# Side-chain replacements in a nanobody against a YqcC-like protein

The surface covered by the nanobody combined a helical face, rich in aromatic residues and methionines, with neighboring loops that carried both nonpolar and charged side chains. It belonged to a YqcC-like domain-containing protein from Gammaproteobacteria.

Target sequence: MLSNQTQQLLDVLAEQLQAVQLWSSVEPSHEALSSQAPFACDSMPFEMWLQFIFIPKMKQLIEKRLPLPTSMAITPMAEQVWSDMPRYQNVIRVIQQLDDLLNVPR

Starting nanobody: EVKLVESGGGLVQPGGSLRLSCAASGRTLGIFIMGWYRQTPGKQRDLVAGIYVFGFAEYGDSVKGRFTISRDNTKNTVYLQMNSLKPEDTAVYYCAAAAFRRGGPGSESYWGQGTQVTVSS

Predicted starting complex, target first:
Amino acid sequence: MLSNQTQQLLDVLAEQLQAVQLWSSVEPSHEALSSQAPFACDSMPFEMWLQFIFIPKMKQLIEKRLPLPTSMAITPMAEQVWSDMPRYQNVIRVIQQLDDLLNVPR
Amino acid sequence: EVKLVESGGGLVQPGGSLRLSCAASGRTLGIFIMGWYRQTPGKQRDLVAGIYVFGFAEYGDSVKGRFTISRDNTKNTVYLQMNSLKPEDTAVYYCAAAAFRRGGPGSESYWGQGTQVTVSS
Repeated sequence: MLSNQTQQLLDVLAEQLQAVQLWSSVEPSHEALSSQAPFACDSMPFEMWLQFIFIPKMKQLIEKRLPLPTSMAITPMAEQVWSDMPRYQNVIRVIQQLDDLLNVPR
Repeated sequence: EVKLVESGGGLVQPGGSLRLSCAASGRTLGIFIMGWYRQTPGKQRDLVAGIYVFGFAEYGDSVKGRFTISRDNTKNTVYLQMNSLKPEDTAVYYCAAAAFRRGGPGSESYWGQGTQVTVSS
């Protein structure tokens, strides 16, 4: 239920990133991916962080049947990065749908 | 601009516990990825724990199972609960925050001034 809806939105997020040419065919460096810090944001743009950190981590939780986040606030980051760029508004909308879905009280 | 202030450090015996707090002022923490780092003299800062804006926590190998990071957005504060402390945990502990820059590579990041934790019998 929640995990199926979340998986579906993660797939839509990937499709929207591809649609606006933000989906990379080149992985981040091993140093960026092996960072022990949540500050991998220092080593890659937000869209690469979504592609290579956020989406895989969320899919891993679904695959392993682990609890999904209950306090998710990625929309403000997306708005800070893209808010006045009409090209990316559909990406922000999908991110908002993810935040809304996962912030439903449980 | 964000100002981070750590508190809660001190002297504790091995096996003891401490709870560090990192209070932020200037901007809300809701857009920041937060972390705790520690540094011993003559060494670089090491990651202790980090927490993403979506609530996932990651820990350095030497502290897994003993330390817990959490955030309370209503108090604009991040915590590090440290249990089963060992002498090798002795260090200055720094709070750090980072967010993505608009439209480009890089990030904005902020560091606190640090709080001393000493584990000694």

Numbering runs sequentially along each chain, without an antibody scheme. Initially, the binder's CDR2 loop lay against target W49, F54 and K57, CDR1 and CDR3 both reached target M77 and Q80, and the framework covered target P38 and F39.

Every gain, loss and unchanged result below, like every structure, was estimated by computation and not measured. Each design was made from and compared with the parent sequence, the best one at that point, and its replacements were kept only where stated.

## G50V

Binder G50, in CDR2, only grazed target P38. With valine there, computed binding was about unchanged. V50 rested against the proline, suggesting room for a small side chain but little benefit from it.

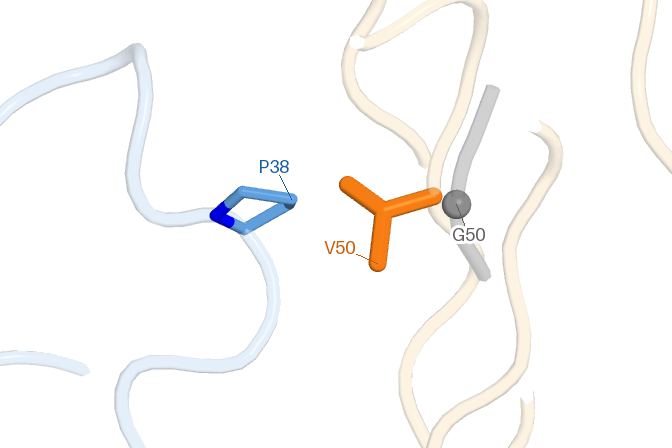
G50V beside target P38, with the old side chain in gray, the new one in orange and the target in blue. In every panel, a dashed line is a polar contact in that particular model; the discussion ignores those that don't recur across predictions.

## M34V and F100A

M34 in CDR1 scarcely reached target P38 and F39. F100 in CDR3 lay against target C41, P45, F46, W49 and M77, with a backbone hydrogen bond to Q80. Replacing both was computed to be strongly unfavorable. The binder could not be placed reliably, plausibly because alanine cannot fill the ring's hydrophobic site, although M34V may have contributed.

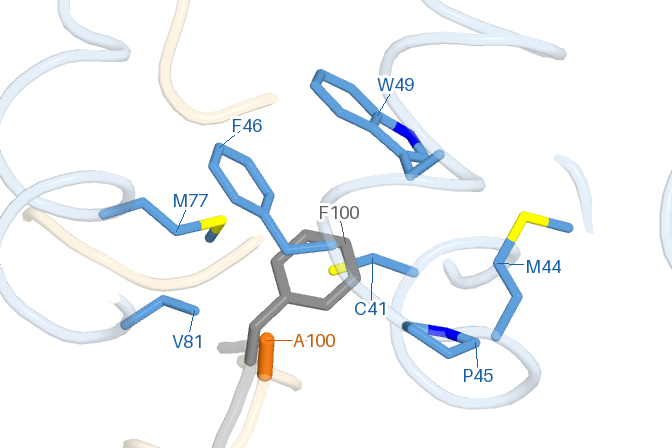
F100A with target residues including F46, W49 and M77.

## L29S

Serine replaced L29, a CDR1 residue with no persistent target contact. The design ranked higher and became the parent sequence. S29 hydrogen-bonded to target Q80, and the binder shifted, bringing its F32 onto target C41, W49 and M77. The new bond and aromatic packing probably outweighed the contacts lost elsewhere.

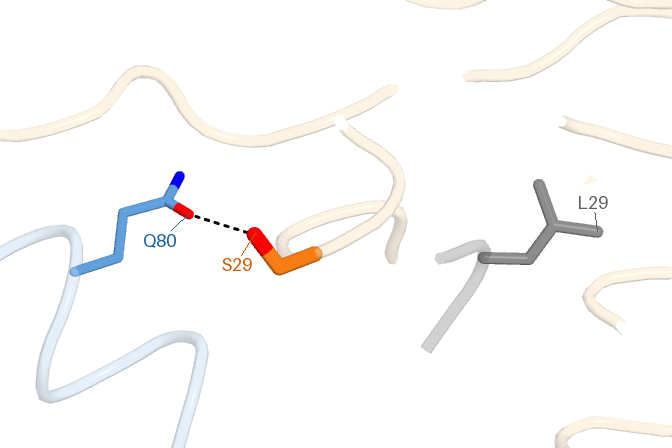
L29S and target Q80, with the old binder laid onto the new pose.

## F54Y and F100G

Binder F54, in CDR2, sat among target W49, F54, K57, M58 and M72, while binder F100 covered target F46, W49, M77 and V81. Computed binding fell sharply with the two replacements, and no dependable pose emerged. Burying a hydroxyl at the first site or removing the ring from the second could each have been costly.

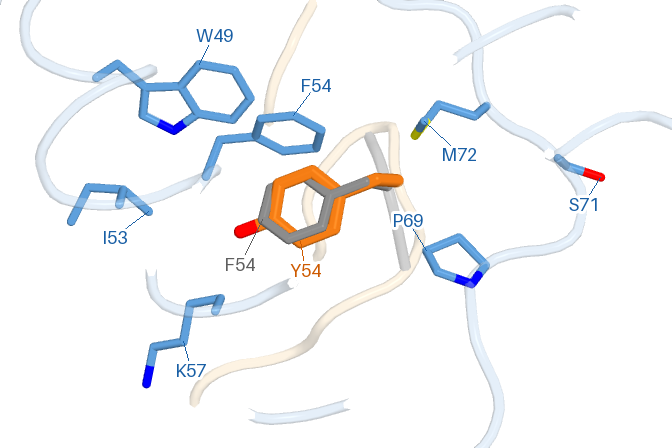
F54Y with target residues including W49, F54, K57 and M72.

## F54W and G106F

Tryptophan replaced binder F54 in the same pocket, and phenylalanine replaced CDR3 G106, which skimmed target M44 and P45. This design was predicted to bind more weakly. W54 reached target P69 but left K57 and M58, F106 met target S43 and P45, and binder S29 lost its hydrogen bond. The larger indole may have fitted less well, but the two effects were not separated.

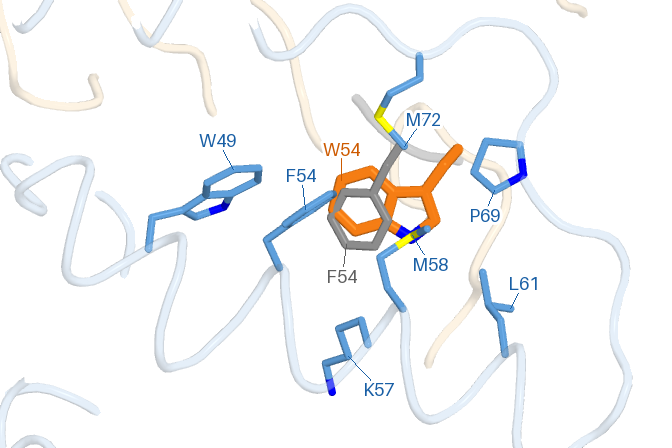
F54W with target residues including W49, F54, P69 and M72.

## S107W

S107 in CDR3 hydrogen-bonded to the backbone of target C41. With tryptophan there, the design ranked far lower. W107 bonded to the backbones of target C41 and M44 and spread across D42, F46 and W49, but binder S29, F32 and V53 each lost a contact. Accommodating its bulk apparently disturbed the other loops.

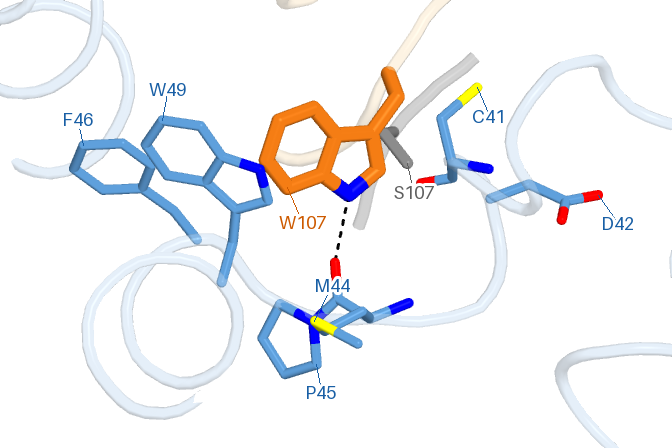
S107W with target residues including C41, M44, F46 and W49.

## V53A

Binder V53, in CDR2, leaned on target W49 and M77. Shortening it to alanine was computed to be unfavorable. A53 made only glancing contacts, with target S71 through I74 and M77, so the branched valine probably supplied useful hydrophobic filling.

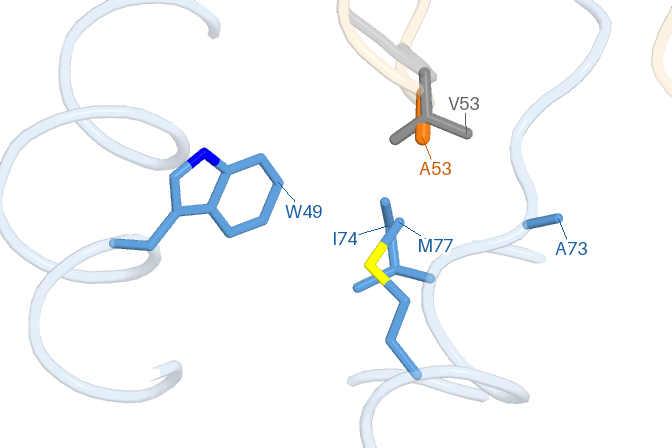
V53A with target W49, A73, I74 and M77.

## S107Y and Y110R

Two CDR3 residues changed: S107, bonded to the target C41 backbone, and Y110, at the fringe of target P38. Computed binding went down. Y107 lay against target C41 and D42 without the hydrogen bond, while R110 stayed peripheral. This was consistent with a preference for a small residue at 107, though R110 could have shared the cost.

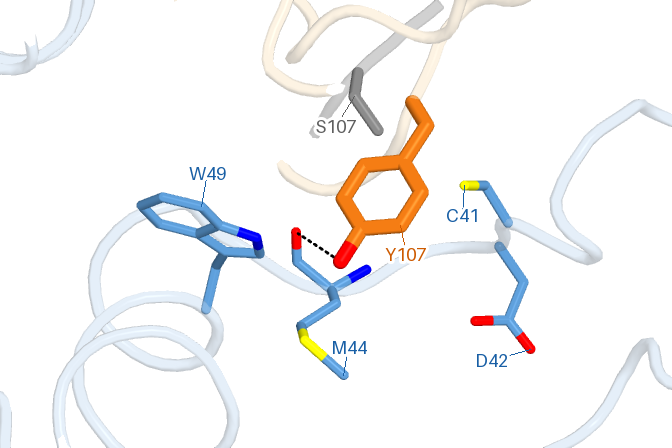
S107Y with target C41, D42, M44 and W49.

## S29F and G30L

In CDR1, S29 hydrogen-bonded to target Q80, and G30 brushed target M77 and Q80. Enlarging both gave a lower-ranking design. L30 reached target P76, but F29 found no stable partner, and the pose shifted, withdrawing binder F32 from target C41, W49 and M77. Losing the arrangement that had come with S29 was a likely cause.

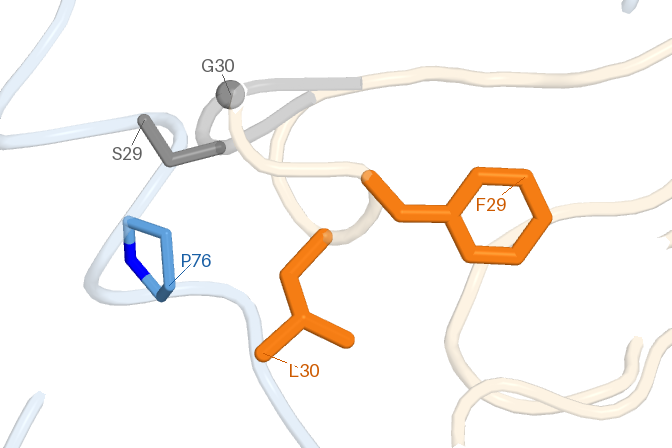
S29F and G30L near target P76, with the old binder laid onto the new pose.

## I33R and F56Y

I33 in CDR1 contacted target F39, and F56 in CDR2 lay along target K57, Q60 and L61. The double replacement was predicted to bind more tightly and became the parent sequence. R33 added a salt bridge to target D42, Y56 hydrogen-bonded to target Q60, and binder Y52 also bonded to D42. Both new residues added polar interactions while retaining packing, so either could have produced the gain.

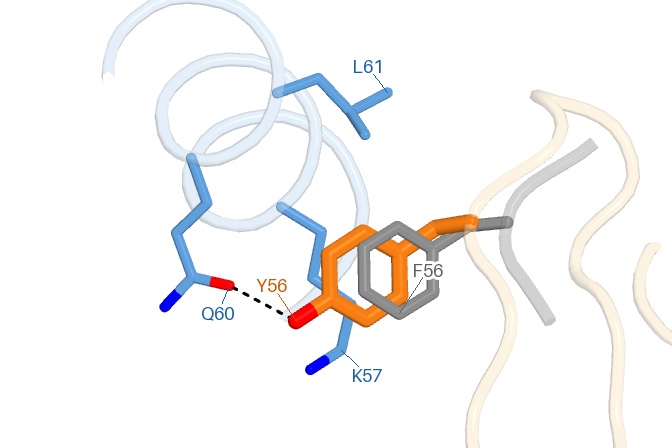
F56Y with target K57, Q60 and L61.

## S29I, F54W and Y56S

Binder S29 now only skirted target M77 and Q80, binder F54 occupied its pocket by target W49, and binder Y56 engaged target K57, Q60 and L61. Replacing all three proved strongly unfavorable in the computation. The pose moved, and although W54 stayed in the pocket, neither I29 nor S56 held a contact. Loss of the ring at 56 probably contributed.

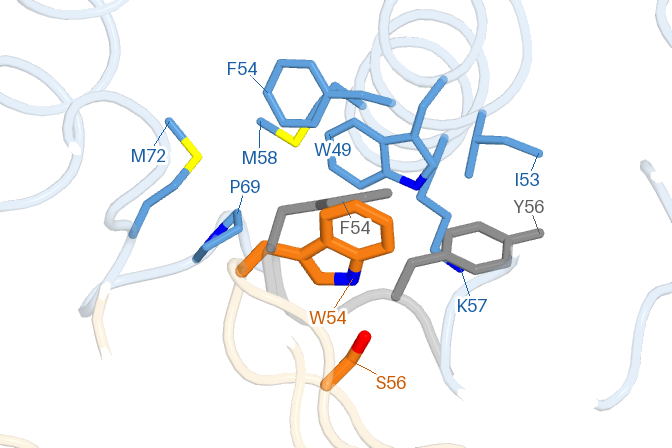
F54W and Y56S with target residues including W49, F54 and K57.

## Y52R and F54E

Charged residues replaced two CDR2 aromatics: Y52, which contacted target D42, I53 and K57, and F54, seated by target W49 and M72. The design ranked far lower, and its binding geometry was uncertain. Charges are costly to remove from water, and this largely nonpolar patch presumably offered little compensation.

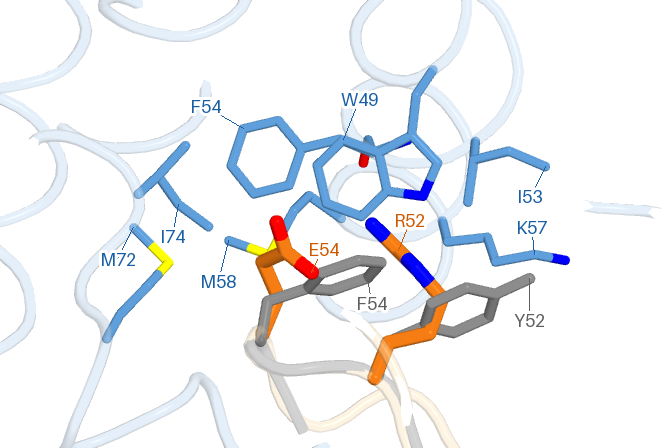
Y52R and F54E laid onto the parent's pose, with target residues including W49, I53 and K57.

## R33A, Y52F and Y56F

These replacements removed the polar groups linking binder R33 and Y52 to target D42, and binder Y56 to target Q60. Computed binding dropped steeply. A33 still touched target F39 and F56 kept target K57, but F52 only brushed target W49. Both hydrogen bonding and packing appeared to have suffered.

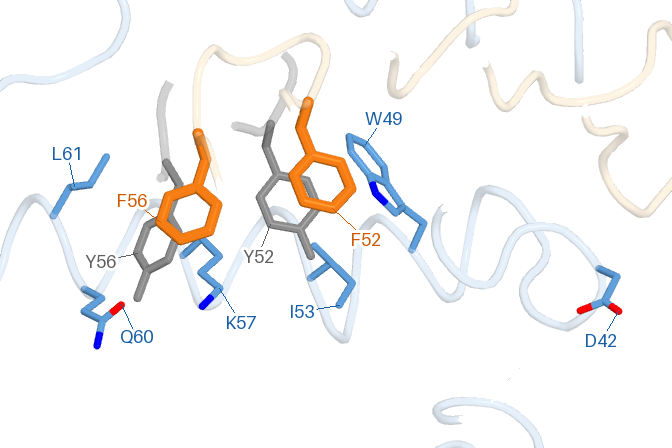
Y52F and Y56F with target residues including D42, K57 and Q60.

## Y52W and G106H

Binder Y52 bridged target D42, I53 and K57, whereas binder G106 hardly met target M44. Much weaker binding was predicted for this pair of replacements. W52 settled against target C41, W49 and I53, H106 remained marginal, and binder R33 and Y56 lost their polar links. The indole may have displaced its neighbors, although its effect was not isolated.

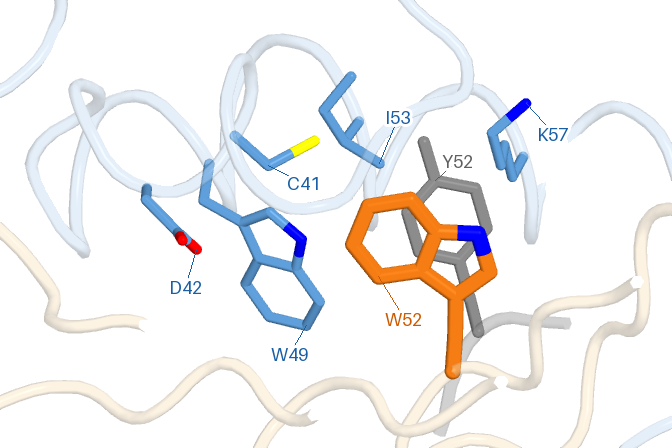
Y52W with target C41, D42, W49, I53 and K57.

## S109F

S109 in CDR3 touched target P38 and hydrogen-bonded to its backbone. Phenylalanine left the ranking essentially where it was, and the parent sequence was retained. F109 covered target A37, P38 and A40, perhaps repaying the lost bond with nonpolar contact.

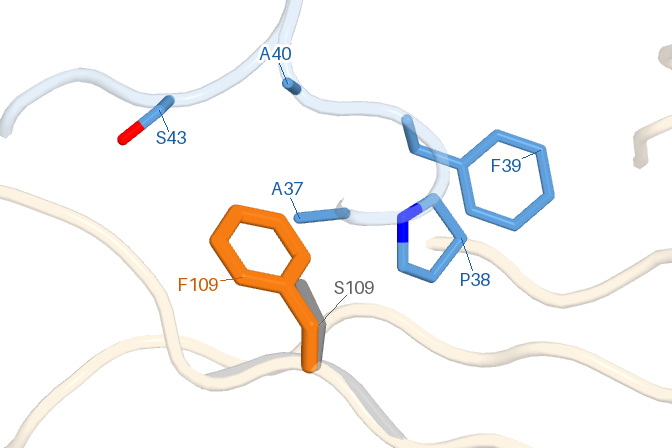
S109F with target residues including A37, P38 and A40.

## R33A and Y56F

This design removed the salt bridge from binder R33 to target D42 and the hydrogen bond from binder Y56 to target Q60. It ranked lower. A33 retained target F39 and F56 retained target K57 and L61, but binder Y52 lost target D42. The penalty was milder than when Y52F was also present, suggesting that the Y52 hydroxyl mattered even without that partner.

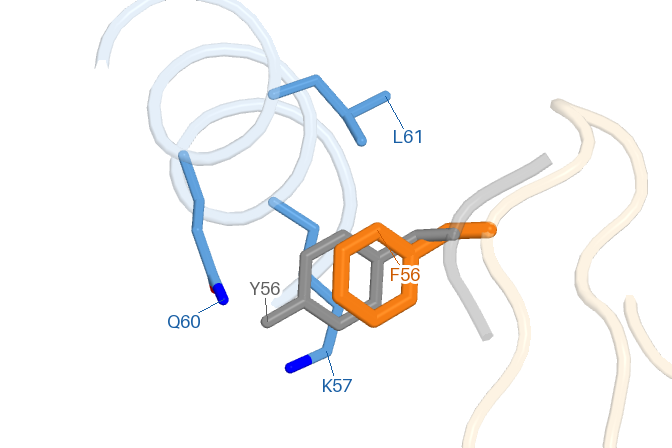
Y56F with target K57, Q60 and L61.

## Y56W

Tryptophan replaced binder Y56, which rested on target K57 and L61 and bonded to Q60. Computed binding went down markedly. W56 extended to target F54, M58 and P69, but the Q60 bond disappeared, as did the polar links from binder R33 and Y52 to target D42. The larger ring seemed to gain contact at the expense of the surrounding fit.

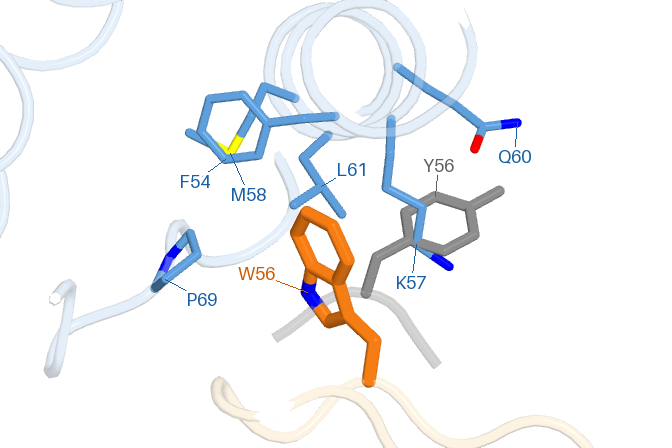
Y56W with target residues including K57, M58, Q60 and P69.

## F54Y and R101I

Binder F54 was enclosed by target W49, F54, K57, M58 and M72, while CDR3 R101 lay at the edge of target Q80. The replacements were computed to be highly unfavorable, and no trustworthy pose was obtained. Both designs containing Y54 behaved this way, hinting that the pocket disfavored a hydroxyl, though each carried a second replacement.

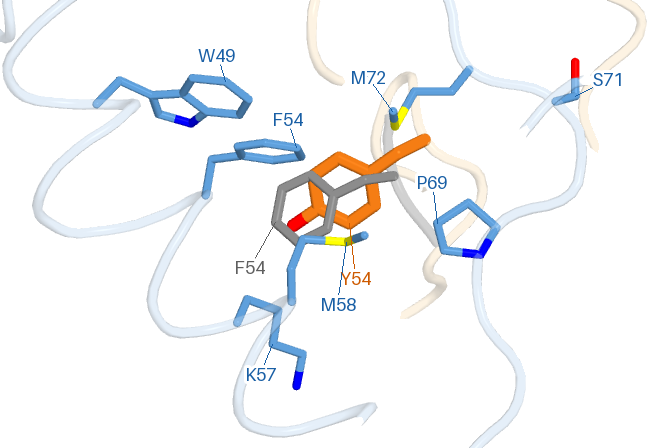
F54Y with target residues including W49, F54, M58 and M72.

## G30L, F32Y and P105R

In CDR1, G30 lightly touched target M77, and F32 contacted target D42, W49 and M77. P105 in CDR3 had no lasting partner. The triple replacement ranked higher and was kept. L30 lay against target M77 and Q80, Y32 retained target W49, and R105 remained free. Binder F54, A98 and F100 gained contacts, while R33 and Y52 lost their links to target D42. Better nonpolar packing may have outweighed that loss, but no single replacement could be credited.

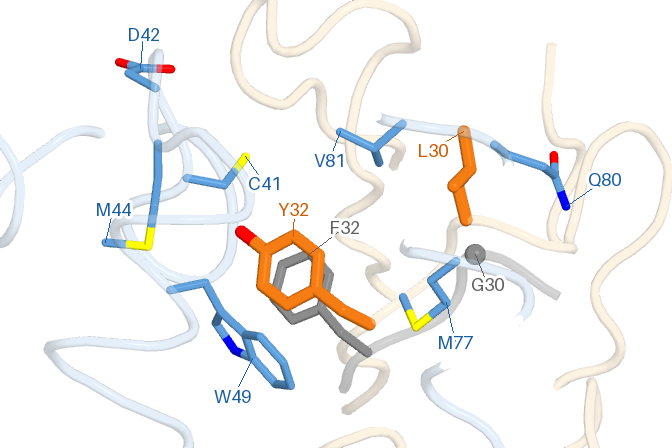
G30L and F32Y with target residues including D42, W49, M77 and Q80.

## The combined replacements

The best design carried L29S, G30L, F32Y, I33R, F56Y and P105R. It ranked far above the starting nanobody, and its interface was predicted with confidence.

Final sequence: EVKLVESGGGLVQPGGSLRLSCAASGRTSLIYRMGWYRQTPGKQRDLVAGIYVFGYAEYGDSVKGRFTISRDNTKNTVYLQMNSLKPEDTAVYYCAAAAFRRGGRGSESYWGQGTQVTVSS

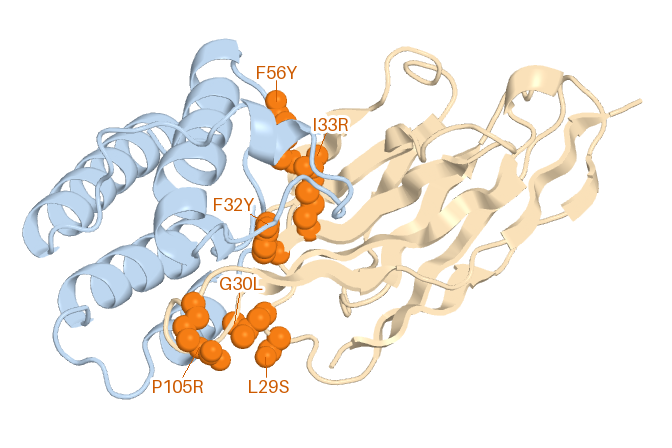
The final complex, with the target in pale blue, the binder in pale orange and side chains differing from the start as orange spheres.

## What the predictions favored

The predictions favored a hydrophobic core around target W49 and M77, supplied by phenylalanines at binder positions 54 and 100 and valine at 53. Every design altering these ranked lower, although only V53 was changed alone. Tyrosine was preferred at binder 52 and 56, the latter pairing a ring on target K57 and L61 with a hydrogen bond to Q60. In CDR1, serine suited position 29 beside target Q80, while L30, Y32 and R33 were supported only in combinations. Binder Y37 and L47 on the target P38–F39 loop, and the salt bridge from binder E58 to target K57, were present in the final interface but never varied.

The predictions argued against shrinking the core, placing charge or a hydroxyl in it, and putting large aromatics at binder 107. Designs with tryptophan at binder 52, 54, 56 or 107 all ranked lower, even where it touched more of the target. In these models, the target favored closely fitting side chains at the center and hydrogen-bonding groups at the rim over added bulk.